Let's begin with the starting design, a nanobody, and how it sits on its target, an EfeO-type cupredoxin-like domain-containing protein from Nitrospirota. Every structure and binding effect here is computed, and none is measured.

Here is the target: MKGTLGLMCLALVLAIPTRSLSGDAGQAPNALPTEIEVESITVEIRGRMFIPNHVLLHHDQKTVLRFFNHDTELHTVVAKELFFGVNLNVGGNGASEFGPDGLKRVIIPPEGLLEIQFTPARTGTFSYLCDMPGHDMQAVIVVE

And here is the starting binder: EVQLVESGGGLVQAGGSLRLSCVASGILLSSNSMAWYRQPPGNERDWVATIFDVKIFYADSVKGRFTVSRDNAKNTLYLQMNSLEPEDTATYYCWDFDDTIWGQGTLVTVSS

The predicted pose of the binder on its target:
């Protein structure tokens, strides 16, 4: 006998984190308040657009910033001022290029998910872009 | 002055091979991220491949058929194109990310 259960895998109840607003963390909801010490956000890249194109982060808050490239072409992320002099780790799919002032560029291949782990050091409004020629893709990170 | 000059294009039958060269002057290729693009007739430029230090990324349409390599002694980026298809017909350009410049392009025509 075969159980055919089309139970939709709806993320609605699997995690009800009252503090951790995770777009797709898959974490257990029983975490204590200390789980708010890491801020996580995913930016989707689709149709040569950053979605959302406006991200809010918090100064001195440990952060995981993810980029998921849904396009069939390669994209980059250049955020010179945000990452100036910041210690960070880059993981996932792709590559990172460092210059004298810190992270110069990350490269996210088609269907790649790249993570940047850092603690924003300065408040402000920081533009970032894809510098693949002709892409004309810009977005903003606000650090409060 | 930074310049990129592509060469090696031409007419080739489907299934054939070509090697394109991009010779740089005014920069050292070993320290730069570079890419190959192509512009089919009447279309926008499409990404072909990117070399970033020792990592190389390819568009799905060319993966397994095209190979990027770099000869630092000659300050030259190469694109080896095998198993060419008529859909590969395009003007091929190299691109330098840091100086944001294109070469003038080299035409590849793949006939059936």
């Amino acid at each position: 006998m075969k159980g055919t259960l089309g139970l939709m895998c709806l993320a609605l109840v699997l995690a009800i984190p009252t503090r951790s607003l995770s777009g797709d963390a898959g974490q257990a909801p029983n975490a204590l308040p200390t789980e708010i010490e890491v801020e996580s956000i995913t930016v989707e890249i689709r149709g040569r657009m950053f979605i959302p194109n406006h991200v809010l982060l918090h100064h001195d808050q440990k952060t995981v910033l993810r980029f998921f490239n849904h396009d069939t072409e390669l994209h980059t992320v250049v955020a010179k001022e945000l990452f100036f002099g910041v210690n960070l780790n880059v993981g996932g799919n792709g590559a990172s290029e460092f210059g004298p002032d810190g992270l110069k560029r990350v490269i996210i291949p088609p269907e790649g998910l790249l993570e940047i782990q850092f603690t924003p050091a300065r408040t402000g409004t920081f533009s970032y872009l894809c510098d693949m020629p002709g892409h004309d893709m810009q977005a903003v990170i606000v650090v409060e | 002055e930074v310049q990129l000059v592509e060469s090696g294009g031409g007419l080739v039958q489907a299934g054939g091979s070509l090697r394109l060269s991009c010779v740089a002057s005014g920069i050292l290729l070993s320290s730069n991220s570079m890419a190959w693009y192509r512009q089919p007739p009447g279309n926008e430029r499409d990404w072909v491949a990117t070399i970033f230090d020792v990592k190389i990324f390819y568009a799905d349409s060319v993966k397994g058929r095209f190979t990027v390599s770099r000869d630092n002694a000659k300050n030259t980026l190469y694109l080896q194109m095998n198993s060419l298809e008529p859909e590969d017909t395009a003007t091929y350009y190299c691109w330098d990310f840091d100086d944001t410049i294109w070469g003038q392009g080299t035409l590849v025509t793949v006939s059936s």

Residues are numbered sequentially along each chain, without an antibody numbering scheme.

The binder's CDR2 lays Phe52 against target Ala95, Ser96, Glu97 and Ile107, and Phe57 against target Leu74, Gly94, Ala95, Ile107 and Pro109. From its framework, Trp47 covers target Glu73, Leu74, Pro110 and Met132, while Tyr37 and Trp102 join CDR3's Trp95 around target Pro133. Binder Ser33, Lys55 and Asp98 add polar contacts. Keep an eye on position 97, which is glutamate in the target and phenylalanine in the binder.

We compare each mutant with the best design so far, which I'll call the template.

## Mutant 1

We start with K55E+F97L. Binder Lys55, in CDR2, hydrogen-bonds to the backbone of target Gly94, and binder Phe97, in CDR3, rests against target Arg105 and Met132.

The predicted affinity is essentially unaltered, so we keep the template. Glu55 only grazes target Gly94 and Ala95, while Leu97 retains both of the ring's partners. That suggests the hydrogen bond is dispensable and another hydrophobic side chain can serve at 97.

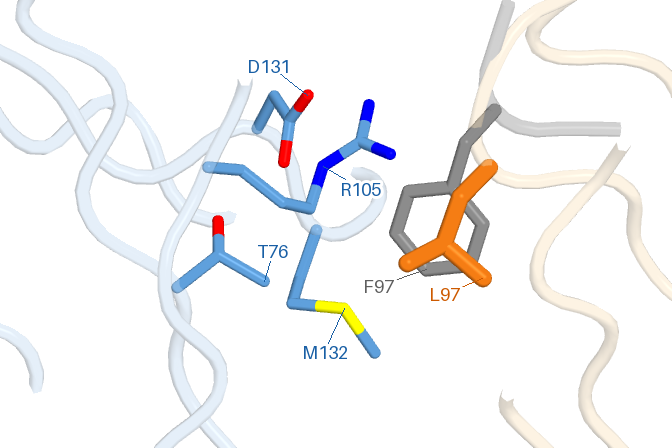
Here is F97L near target Arg105 and Met132, with the old side chain gray, the new one orange and target residues blue. Here and below, any dashes link polar atoms that lie close in one sampled model; the text counts only contacts that most of the models share.

## Mutant 2

Next is S33R+F57P. Binder Ser33, in CDR1, hydrogen-bonds to target Glu97, and binder Phe57 covers the target patch around Leu74, Ile107 and Pro109.

If tested, this mutant should come out far behind the template. It has no reliable modelled placement, so we can't read new contacts. Proline likely leaves the hydrophobic patch uncovered and strains the backbone, though arginine may contribute too.

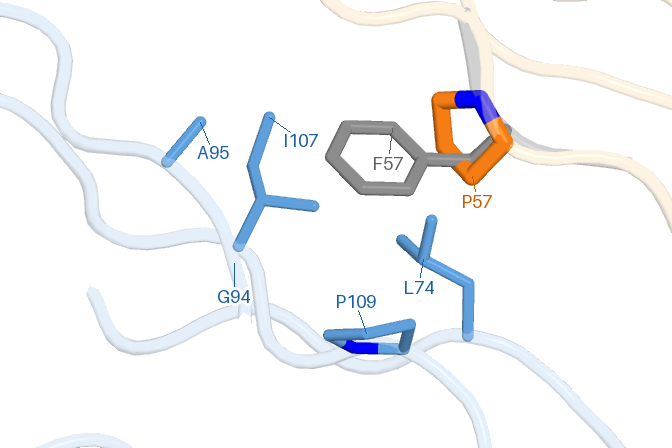
F57P is laid onto the template's pose, beside target Leu74, Ile107 and Pro109.

## Mutant 3

F97E+D98E changes two neighbours in CDR3. Binder Phe97 touches target Arg105 and Met132, while binder Asp98 forms salt bridges with target Lys104 and Arg105, close to the like-charged target Glu97.

Probably, this leaves the binder holding the target far less tightly. How it would dock is uncertain. One plausible cost is burying a charge against target Met132, but we can't separate the two mutations.

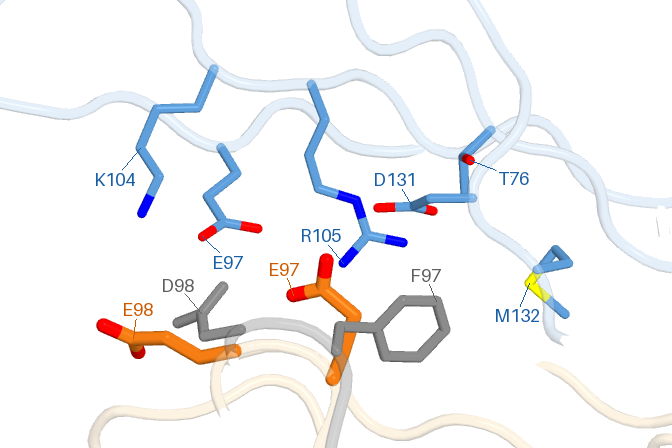
F97E+D98E appears with target Glu97, Lys104, Arg105 and Met132.

## Mutant 4

S33H+F57L replaces the binder serine that bonds to target Glu97 and the ring lying over target Leu74 and Pro109.

Compared with the template, the pair produces much looser predicted binding, and no trustworthy arrangement emerges. Leucine is hydrophobic, but may lack the breadth to cover this patch. Histidine could also fit poorly.

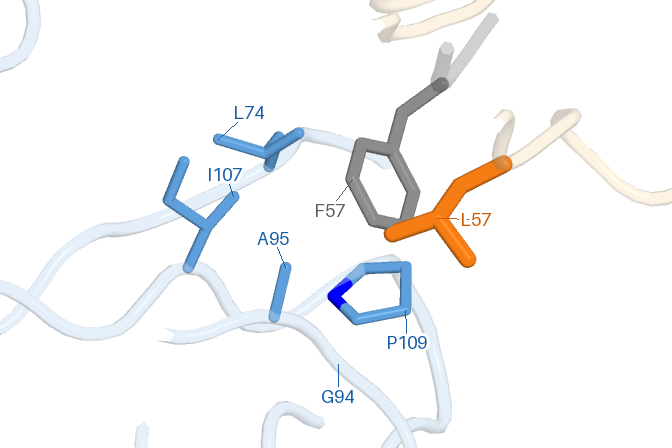
We see F57L among target Leu74, Ala95, Ile107 and Pro109.

## Mutant 5

Now take S33G+F57L. Binder position 33 gives up its side chain facing target Glu97, and leucine again replaces the ring on the target's Leu74 patch.

Note that this is expected to weaken the complex greatly. The new contacts can't be assigned. Since both glycine and histidine fare badly alongside F57L, suspicion falls on the shared loss of the ring.

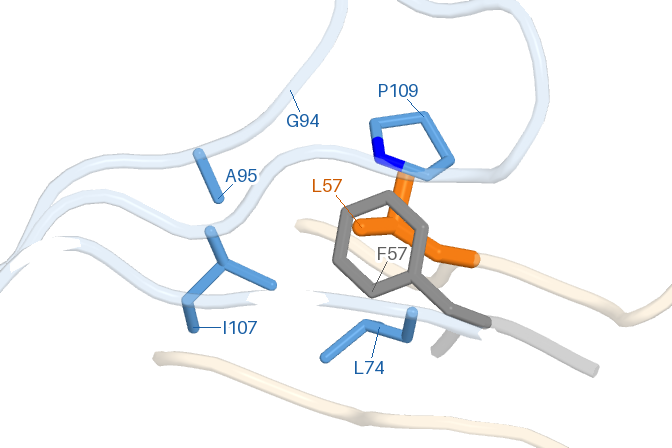
This view shows F57L with target Leu74, Gly94, Ile107 and Pro109.

## Mutant 6

F57V+F97M exchanges two binder rings, one spanning target Leu74, Gly94, Ala95, Ile107 and Pro109, the other meeting target Arg105 and Met132.

Here the predicted affinity is compromised. Met97 keeps the old partners, but Val57 reaches only target Leu74 and Pro109. The likelier cause is therefore valine, which seems too short to span the patch.

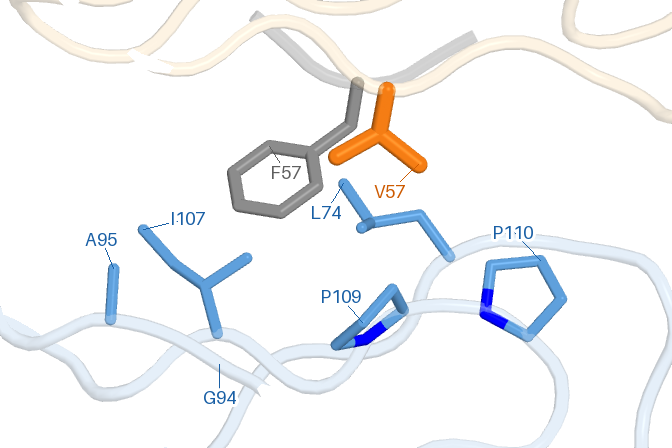
F57V is drawn with target Leu74, Gly94, Ala95, Ile107 and Pro109.

## Mutant 7

With S33K+F57V, lysine replaces the binder's hydrogen-bond partner for target Glu97, and valine replaces the ring beside target Leu74 and Ile107.

In a test, we would expect this to finish far behind the template. You might imagine a salt bridge from lysine to target Glu97, but there is no dependable structure to support one. The missing ring probably hurts, and nearby target Arg105 may repel the lysine.

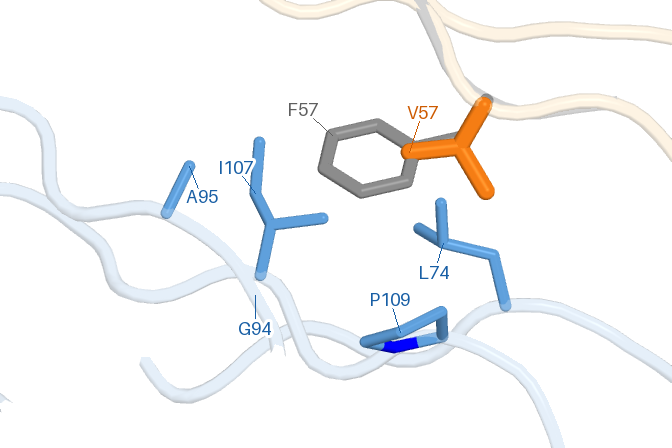
F57V is overlaid on the template's pose, near target Leu74, Ile107 and Pro109.

## Mutant 8

K55P+D98P puts proline at two polar contacts. Binder Lys55 bonds to the backbone of target Gly94, and binder Asp98 pairs with target Lys104 and Arg105.

The predicted result is a much weaker grip, with the binder's position unresolved. Proline cannot make those salt bridges, and its rigid backbone may distort either loop.

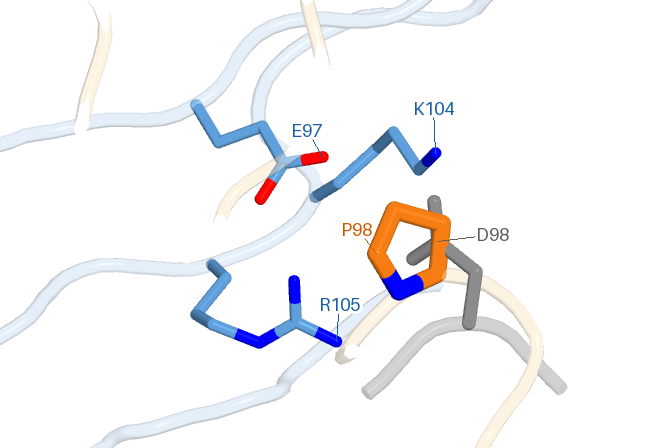
D98P is shown beside target Glu97, Lys104 and Arg105.

## Mutant 9

F52R+F57L changes both contacting rings in CDR2. Binder Phe52 lies along target Ala95, Ser96 and Glu97, and shares target Ile107 with binder Phe57.

Against the template, this gives far looser computed binding. No clear docking geometry is available, but removing both rings plausibly strips away much of the loop's hydrophobic contact.

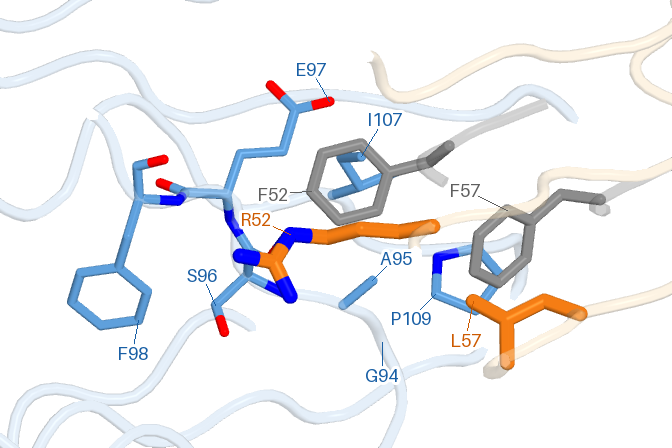
Here is F52R+F57L with target Ala95, Ser96, Glu97, Ile107 and Pro109.

## Mutant 10

F52Y+F97Y adds a hydroxyl to each of two binder rings: Phe52, on the target strand around Ser96, and Phe97, against target Arg105 and Met132.

This pair is expected to weaken the complex. Tyr52 keeps its packing and gains a hydrogen bond to the backbone of target Ser96, while Tyr97 keeps target Met132 but loses Arg105. Perhaps the new bond cannot repay the lost contact and the cost of taking hydroxyls out of water.

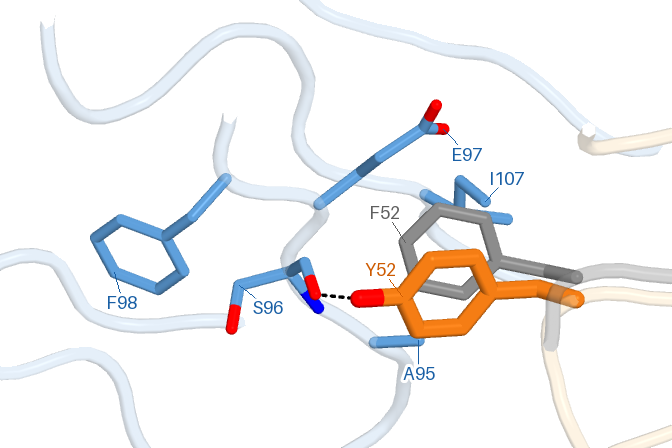
F52Y appears alongside target Ala95, Ser96, Glu97 and Ile107.

## Mutant 11

Consider F97K+D98T. The outgoing binder ring touches target Arg105 and Met132, and the outgoing acid pairs with target Lys104 and Arg105.

Predicted affinity is severely compromised, and the modelled interface is too uncertain to interpret. Charge offers a likely explanation, since the loop loses an acid and gains a base opposite two positive target residues.

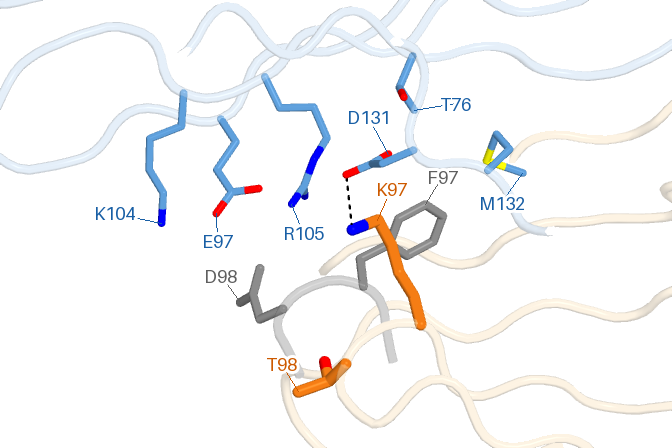
We see F97K+D98T with target Lys104, Arg105, Asp131 and Met132.

## Mutant 12

K55N+D98E replaces the binder lysine bonded to the backbone of target Gly94 and the aspartate paired with target Lys104 and Arg105.

If tested, this should come out ahead of the template, so we carry both mutations forward. Asn55 rests against target Ala95. Glu98 bridges only to target Lys104 and remains near target Glu97.

Elsewhere, binder Ser33 gains a hydrogen bond to target Arg105, and binder Phe52 picks up target Leu74 and Thr76. Binder Trp47, Phe57 and Phe97 lose target Pro110, Gly94 and Arg105, respectively. The benefit may come from this broader resettling, as no single contact explains it.

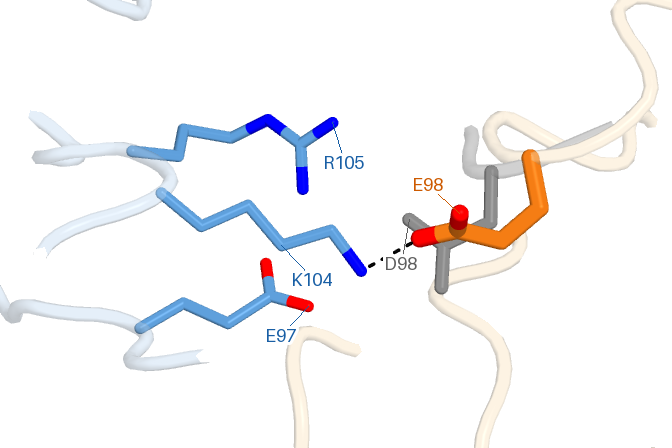
D98E is drawn with target Glu97, Lys104 and Arg105.

## Mutant 13

Now we have S33L+F52T. In the current template, binder Ser33 hydrogen-bonds to target Glu97 and Arg105, and binder Phe52 touches target Leu74, Thr76, Arg105 and Ile107.

Compared with that template, the pair produces tighter predicted binding, and both mutations are kept. Leu33 lies against target Arg105 and Ile107, while Thr52 only brushes Ile107. Binder Trp47 and Phe57 regain target Pro110 and Gly94, respectively. Leucine suits isoleucine and the hydrocarbon stem of arginine, so its packing may outweigh the lost ring and hydrogen bonds, though neither mutation is tried alone.

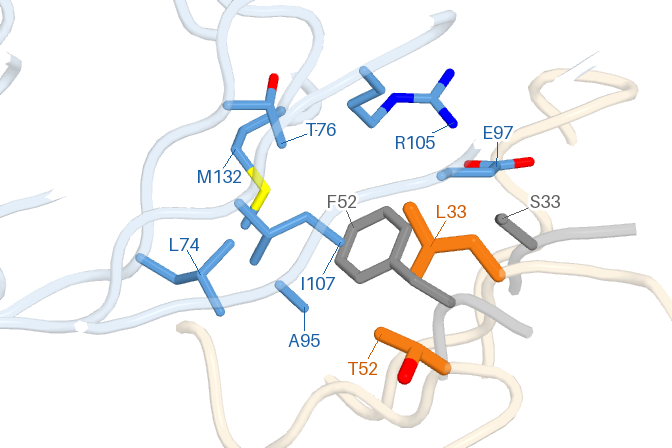
S33L+F52T is shown among target Leu74, Thr76, Glu97, Arg105 and Ile107.

## Mutant 14

T52F+V54E falls within CDR2. Binder Thr52 makes only glancing contact with target Ile107, and binder Val54 has no lasting partner.

Probably, this leaves the binder holding the target more tightly, and it becomes the template. The restored Phe52 covers target Ala95, Ser96, Glu97 and Ile107, while Glu54 makes no consistent contact. The ring's broad face is the likelier source of the gain, although an indirect effect of glutamate remains possible.

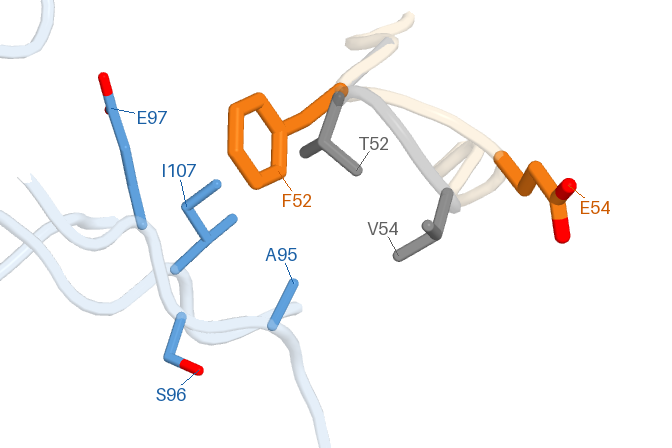
Here is T52F+V54E with target Ala95, Ser96, Glu97 and Ile107.

## Mutant 15

L28T+E98D involves CDR1 and CDR3. Binder Leu28 has no persistent target contact, and binder Glu98 pairs with target Lys104 near target Glu97.

This is expected to leave the complex about as strong as before, so the template stays. Thr28 finds no stable partner either, and Asp98 keeps the same salt bridge and like-charged neighbour. At 98, charge appears to matter more than length.

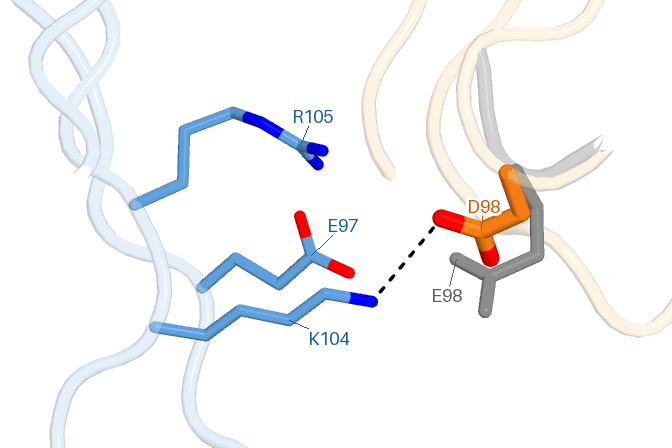
E98D appears beside target Glu97, Lys104 and Arg105.

## What this target wants

The best design is mutant 14, which carries S33L+V54E+K55N+D98E relative to the start. It is predicted to bind far better than the starting design, with a confidently modelled interface.

Here is its sequence: EVQLVESGGGLVQAGGSLRLSCVASGILLSSNLMAWYRQPPGNERDWVATIFDENIFYADSVKGRFTVSRDNAKNTLYLQMNSLEPEDTATYYCWDFEDTIWGQGTLVTVSS

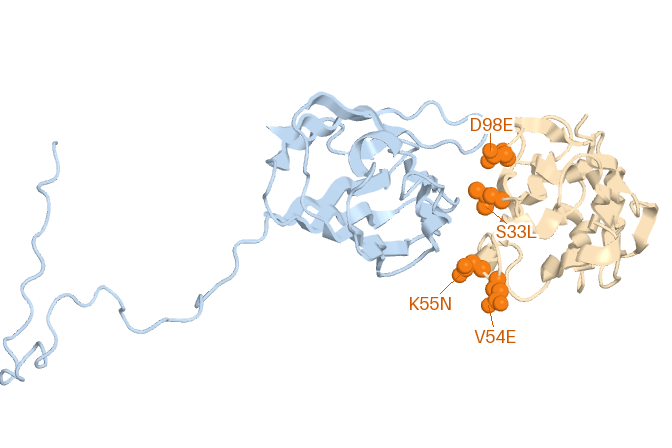
The whole final complex has the target in pale blue and the binder in pale orange, with side chains that differ from the start as orange spheres.

The predictions favor a broad hydrophobic face on the binder. That means phenylalanine at 57 over target Leu74, Ile107 and Pro109, phenylalanine at 52 along the target strand from Ala95 to Glu97, and leucine at 33 against target Arg105 and Ile107. Binder Phe97 ends up against target Asp131, Met132 and Pro133, and leucine appears tolerated there in the starting design. Binder position 98 favors an acid, of either length, facing target Lys104.

Binder Tyr37, Trp95 and Trp102 surround target Pro133, and binder Trp47 and Thr50 meet target Leu74, but these positions are never varied. Binder Asn55 touches target Ala95, and a backbone hydrogen bond from that position seems unnecessary.

As for what to avoid, remember that every mutation comes paired with another, so individual blame is an inference. With that caution, the predictions argue against shrinking binder Phe57, putting a charge at 97, dropping the acid at 98, switching both 52 and 97 to tyrosine, or introducing proline at these contacts.